The target is the nucleoid-associated protein IPM51_12750 from Bacteroidota.

Target sequence: MLGKMGDMYAKLKEAKKLADEIKNKLEQTLVEGEAASGDIKVQVNGNRKVLSVTIASAVQHGDKIFLEENIVKALNEALIKAEKLNEEEMKKAAGGILPGFS

Starting binder sequence: NKLEKMMLKTLRKEKKKTKNPLLLIMISLIREIIIMFFNNGGGPHGPGDEDEDEEDDDDEFEVTLEDLIEMYEEILDAFQ

The predicted pose of the binder on its target:
Amino acid sequence: MLGKMGDMYAKLKEAKKLADEIKNKLEQTLVEGEAASGDIKVQVNGNRKVLSVTIASAVQHGDKIFLEENIVKALNEALIKAEKLNEEEMKKAAGGILPGFS
Amino acid sequence: NKLEKMMLKTLRKEKKKTKNPLLLIMISLIREIIIMFFNNGGGPHGPGDEDEDEEDDDDEFEVTLEDLIEMYEEILDAFQ
């Protein structure tokens, strides 16, 4: 009863520490979205912070609407990958806290 | 009692915002700890108990109210 609450609190502290560690790991982990056959690339970290956009010269000097649409496409692809990476890391950590080892 | 209701309401709201399984585990744990803490007389600071005679308190709670509030706030920051 009292030991049960203390035990649950200790597990909570462990889970919080893992969540903080994962957030720091994801901050340094990059994912990439691409569009225009690789001529437009966007890099985002695991916490969905946009870090860079790279545009090939031919696309930069080409059609404006094509450029804008493909930046959005590359960005959305990068953000989806970052979301999946976050979910995978948090799921792995949750599995380690639960009784089922892997 | 009022503090308990506020914390549980906030946690319920945050639970609906996330699918993160680690955060859901943390919400489940802190929710049960809050319920257990306040069901055991709300610790020595229960607002309906004005006795404040400390000799019957011994060491029933290994988690203090301050510990609970601190962890609750740390968990809420994790949602940011």

Nothing here was measured in a lab: the structures and the effect of every mutation are computed predictions.

The first variant is A78V, in the binder's third helix, where the alanine only grazes the target's K16. It comes out ahead in the prediction and becomes the template. The valine rests against the target's A19 and makes a backbone hydrogen bond with K23. Nearby, binder I75 reaches the target's K16 and binder F79 reaches A19 and M90, although binder D67 loses its hold on the target's Y9. A slightly larger nonpolar side chain probably helps seat this end of the helix.

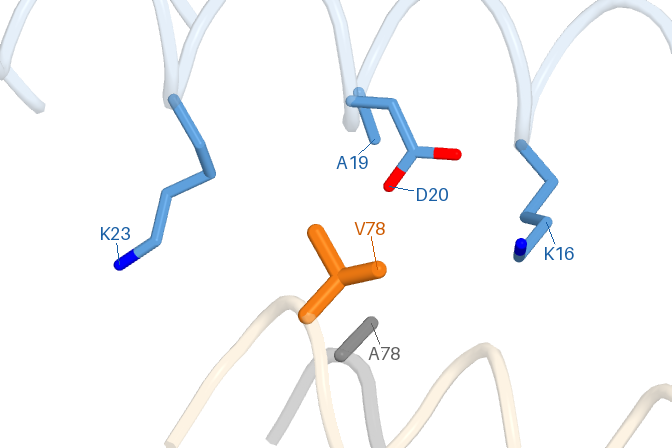
A78V beside the target's K16, A19, D20 and K23, with the old side chain in gray, the new one in orange and target residues in blue. Dashes in these pictures mark polar contacts in a single prediction; a bond that most other predictions lack is treated as absent in the text.

Next is P21A, at the start of the binder's second helix, where the proline lies against the target's M90, K91 and A94. The mutation is predicted to be tolerated, with no real gain, so the template stays. Alanine keeps only the K91 contact, which suggests that the proline's other contacts contribute little.

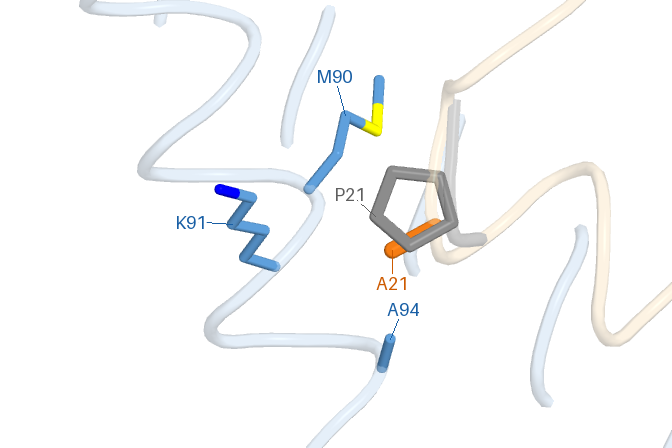
P21A with the target's M90, K91 and A94.

I25P+F37Y changes two residues in the second helix. I25 sits on the target's A94, L98 and F101, and F37 on its M5. The pair scores below the template. Proline still meets L98 and F101 but loses A94, while tyrosine keeps M5. Proline lacks the backbone NH that a helix uses for hydrogen bonding, so it is the likelier culprit, though the tyrosine's added hydroxyl cannot be ruled out.

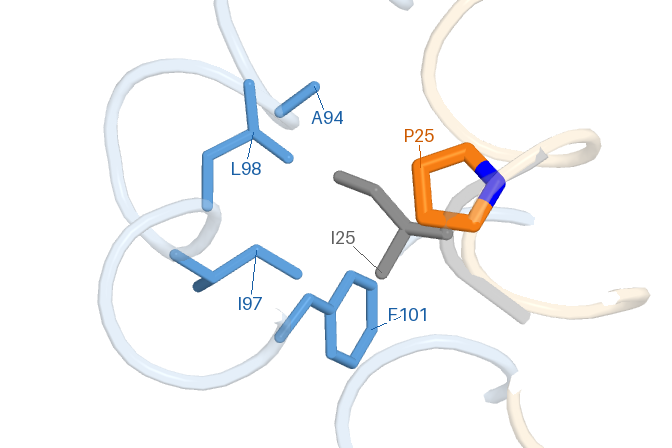
I25P with the target's A94, I97, L98 and F101.

In N39E+F61E+V78F, binder N39 has no lasting contact with the target, the loop residue F61 touches the target's L2 and G6, and V78 has its contacts with A19 and K23. This combination is predicted to be damaging. E39 stays off the interface and E61 just brushes G6. F78 spreads across the target's K16, A19, D20 and K23, but the backbone hydrogen bond goes, as do the contacts of binder F79. The cost could lie in replacing a nonpolar loop contact with a charge, or in crowding between adjacent rings at 78 and 79.

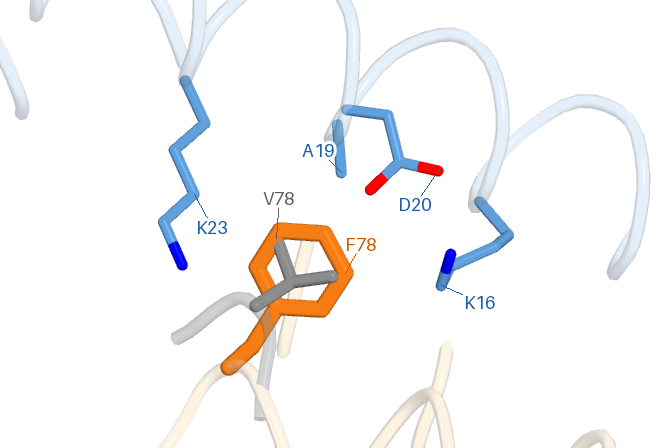
V78F with the target's K16, A19, D20 and K23.

D67K reverses the charge of a third-helix residue that, in this template, hardly reaches the target's Y9. It comes out behind in the prediction. Lysine makes no better contact with Y9, and further along the helix, binder V78 and F79 lose the target's A19, with the hydrogen bond to K23 also gone. The local contacts don't explain this. One possibility is that an acid suits the start of a helix, and a lysine-rich target, better than a base does.

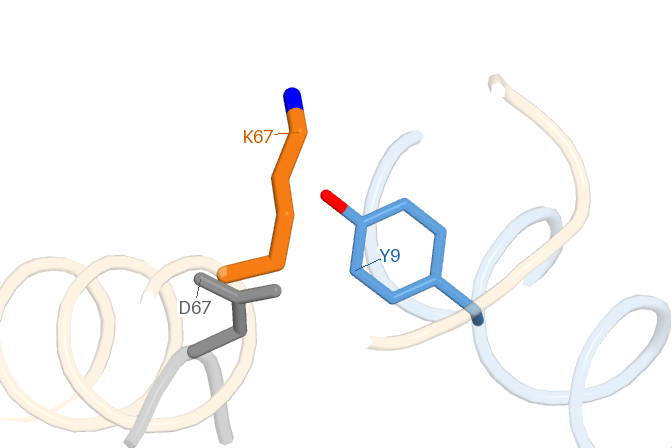
D67K with the target's Y9.

M36Q+D67G+I75L involves both of these binder helices. M36 lies on the target's K4 and M5, D67 skims Y9, and I75 contacts L12 and K16. Together the mutations are expected to hurt. Glutamine only brushes K4, M5 and M8, glycine remains marginal at Y9, and leucine keeps both of the isoleucine's partners. Weaker nonpolar packing at 36 and a helix loosened by glycine are both plausible causes, and this variant cannot separate them.

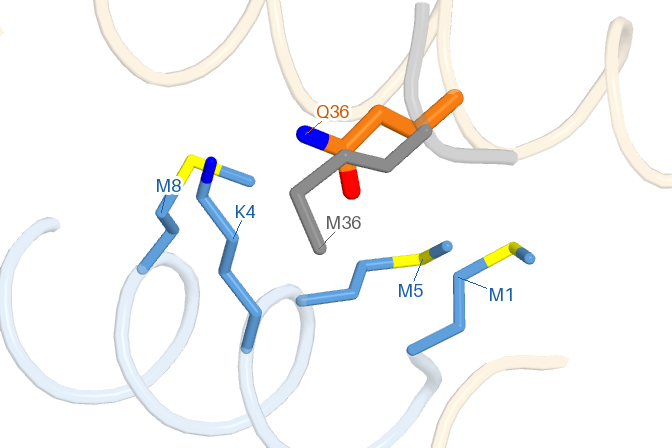
M36Q with the target's M1, K4, M5 and M8.

T64F puts an aromatic ring at a binder loop position where threonine has no consistent target contact. The prediction is essentially unchanged, and the template is kept. The ring settles on the target's Y9 while binder V63 lets go of it, so one contact seems simply to replace another.

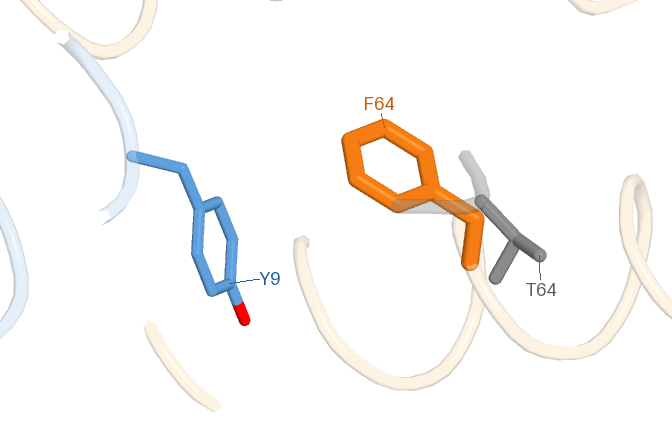
T64F with the target's Y9.

N20A+L22F alters the entry to the second helix. The loop residue N20 touches the target's M90, and L22 fits between its A19 and M90. This variant is predicted to destabilize the complex severely. The binder can no longer be placed reliably, so there are no new contacts to read. Phenylalanine may be too bulky for the space between the target's helices. Asparagine also often caps the start of a helix, a role that alanine would not fill.

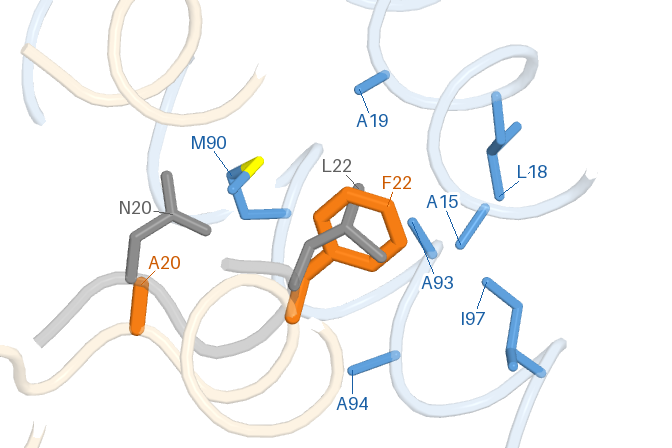
L22F and N20A with the target's A15, L18, A19, M90, A93, A94 and I97.

In I30L+N40S+T64F, the second-helix residues I30 and N40 touch the target's L12 and M1 respectively, while T64 is off the interface. The variant scores below the template. Leucine keeps L12, but neither S40 nor F64 holds on to the target. Binder V63 still loses the target's Y9, and binder I75 loses K16. The loop may be giving up a contact without the replacement seen with T64F alone, though the other two mutations could also contribute.

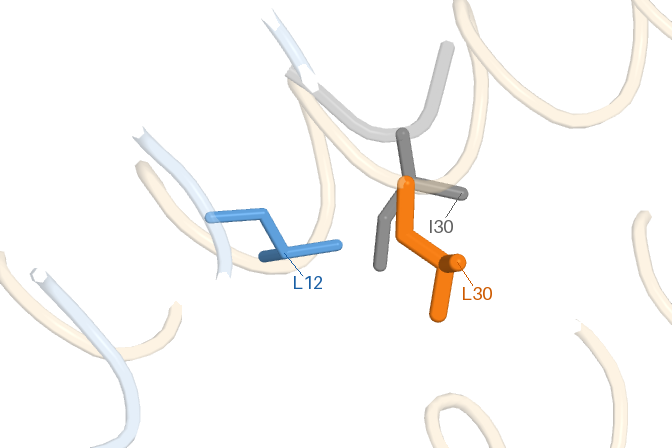
I30L with the target's L12.

F61Y+E74V changes the loop phenylalanine that touches the target's L2 and G6, along with a third-helix glutamate that forms a salt bridge with the target's K16. The pair is predicted to be damaging. Tyrosine moves over to the target's Y9. Valine still touches K16 but cannot pair with its charge, and binder V78 loses both A19 and K23. Losing the salt bridge is a reasonable explanation, although the loop change came with it.

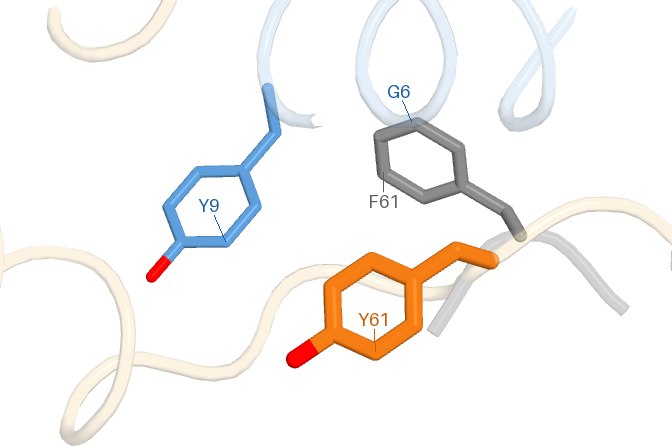
F61Y with the target's G6 and Y9, the old binder overlaid on the new pose.

I30V+F79L shrinks two nonpolar side chains: I30, which touches the target's L12, and F79, which lies just past the third helix on the target's A19 and M90. It comes out behind in the prediction. Valine keeps L12, but L79 drops off the interface. Binder M71 also loses the target's K13 and K16, and binder V78 loses A19. The third helix appears less well seated, and either mutation could be responsible.

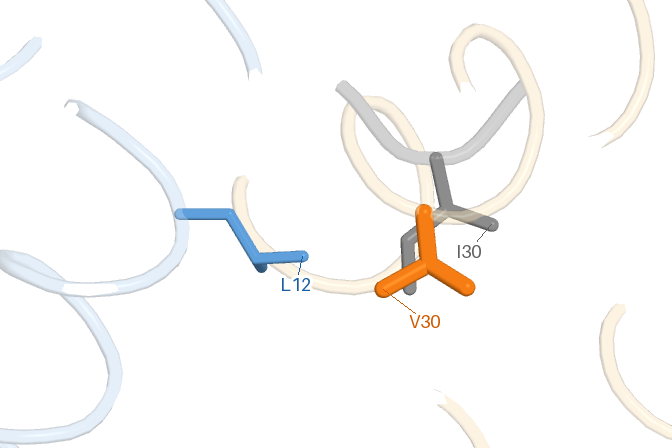
I30V with the target's L12.

The next variant is I25V+E66R+F79D. I25 rests on the target's A94, L98 and F101, E66 in the third helix has no regular partner on the target, and F79 contacts A19 and M90. The set is predicted to be advantageous, and all three mutations enter the template. Valine keeps the isoleucine's partners and adds I97, while binder L22 gains the target's A15, L18 and A94. Neither R66 nor D79 makes a lasting target contact. The second helix may be settling more closely against the target, but no single mutation can take the credit. A ring at 79 is evidently dispensable in this setting.

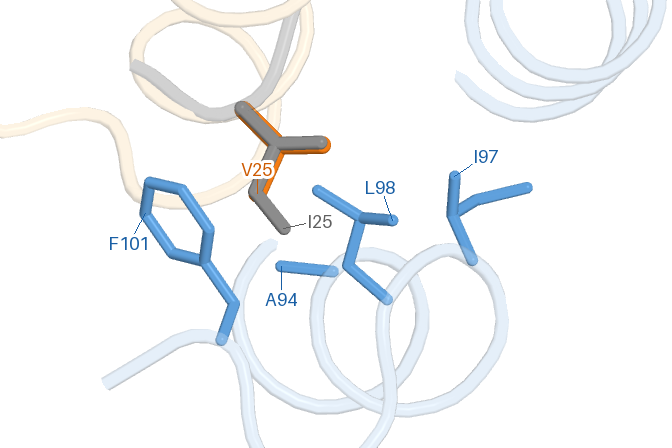
I25V with the target's A94, I97, L98 and F101.

P21A+T64F+D67K combines three mutations already tried singly. In the current template, P21 touches the target's M90 and K91, T64 has no partner, and D67 lies against Y9 and makes a backbone hydrogen bond with it. The variant scores far below the template. A21 keeps only K91, F64 lands on the target's M5 as binder V63 loses it, and K67 scarcely reaches Y9. Binder L29 also loses the target's L98. D67K is the leading suspect, since it alone was unfavorable by itself, but the size of the drop may reflect the combination or the changed template.

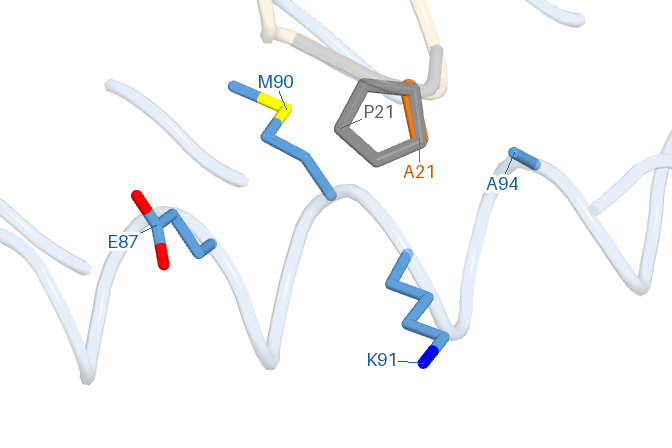
P21A with the target's E87, M90, K91 and A94.

P21A+V78F again replaces the proline on the target's M90 and K91, together with V78, which now touches only K16. The pair is predicted to stabilize the complex and becomes the template. Alanine keeps K91, and F78 bridges the target's A19, K23 and M90, with a backbone hydrogen bond to K23. The salt bridge between binder E74 and the target's K16 returns, and binder I33 gains L12.

P21A was neutral in an earlier template, which points toward V78F without proving it. The same phenylalanine appeared in an unfavorable variant while F79 was still present. With aspartate at 79, the ring at 78 may be free to take over the A19 and M90 surface that F79 once covered.

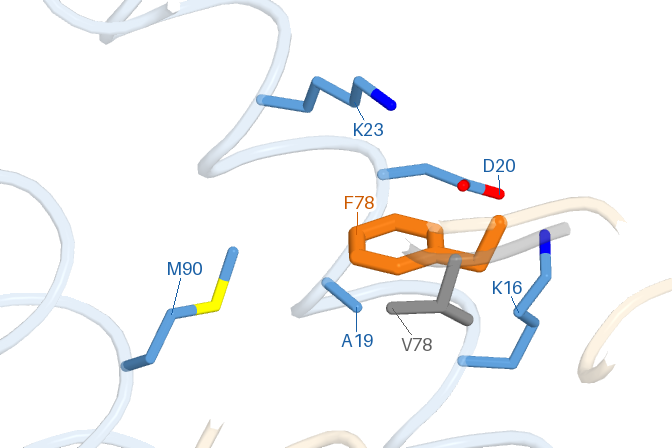
V78F with the target's K16, A19, D20, K23 and M90.

In I30L+F61E, I30 contacts the target's L12, while F61 no longer has a lasting contact. The prediction comes out about level, so neither mutation is kept. Leucine holds L12 and glutamate stays off the interface, although binder D67 loses its hydrogen bond with the target's Y9 and binder I75 loses L12. Both mutations appeared earlier in unfavorable variants. Their partners may have been to blame there, or F61 may matter only when it touches the target.

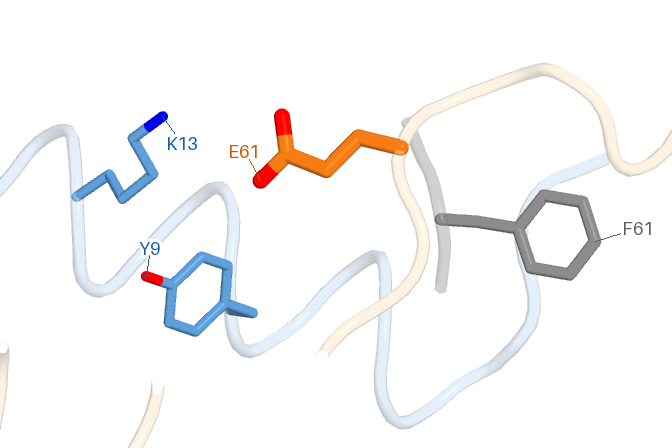
F61E with the target's Y9 and K13, the old binder overlaid on the new pose.

A21Y+L22Y+V63Q replaces three nonpolar residues. A21 touches the target's K91, L22 is nestled among L18, A19, M90, A93 and A94, and the loop residue V63 lies on M5 and Y9. The variant falls far behind in the prediction, and no trustworthy bound arrangement emerges. Both variants with a ring at 22 have ended this way, which suggests that the site is too tight for one. Neither changed that position alone, however, and here bulk at 21 or polarity at 63 could add to the damage.

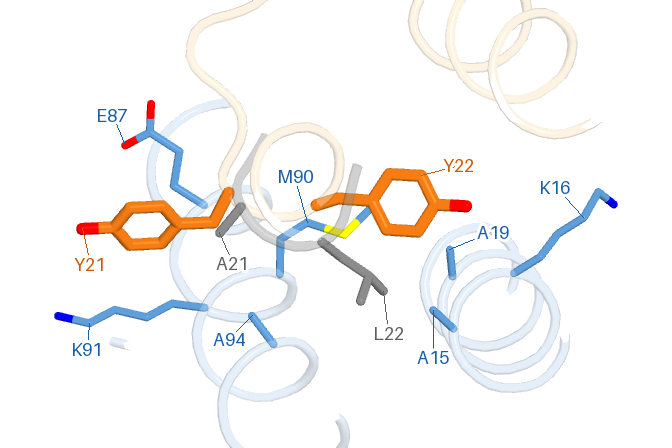
L22Y and A21Y with the target's A15, K16, A19, E87, M90, K91 and A94.

The best design overall is the template produced by P21A+V78F, which differs from the starting binder by P21A+I25V+E66R+A78F+F79D. It scores far above the start, and its interface is predicted with confidence.

Final binder sequence: NKLEKMMLKTLRKEKKKTKNALLLVMISLIREIIIMFFNNGGGPHGPGDEDEDEEDDDDEFEVTLRDLIEMYEEILDFDQ

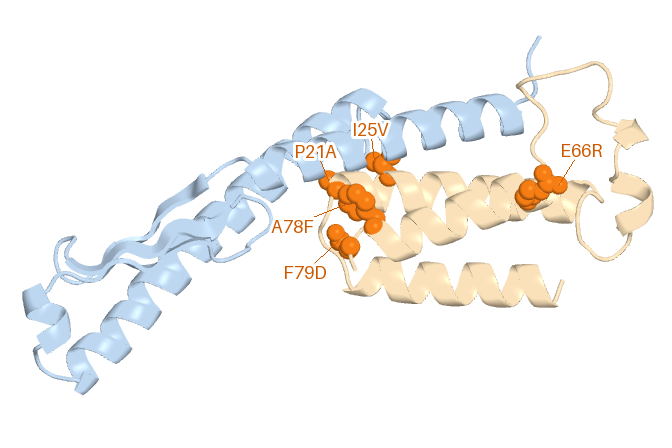
The whole final complex, with the target in pale blue, the binder in pale orange and the side chains that differ from the start as orange spheres.

For this target, the predictions favor a mostly nonpolar face built from two binder helices. At one end, leucine at binder position 22 fits among the target's L18, A19, M90, A93 and A94, and valine at 25 covers A94, I97, L98 and F101. Binder M26, L29, I30, I33, M71 and I75 surround the target's L12, with leucine also tolerated at 30. Binder M36, F37 and V63 cover the target's M5. Several of these residues were never varied, so their role rests on the modelled contacts alone.

At the edges, the predictions favor aspartate at binder position 67 beside the target's Y9, glutamate at 74 to pair with K16, and a nonpolar residue at 78 over A19 and K23. The best design uses phenylalanine there, alongside aspartate at 79. Position 21 can be alanine or proline, and adding a ring at 64 brings no predicted gain.

The clearest single mutation to avoid is lysine at 67. On the weaker evidence of combined mutations, the predictions also disfavor aromatic rings at 22, proline at 25, glycine at 67, glutamine at 36 or 63, and loss of the asparagine at 20 or the acid at 74.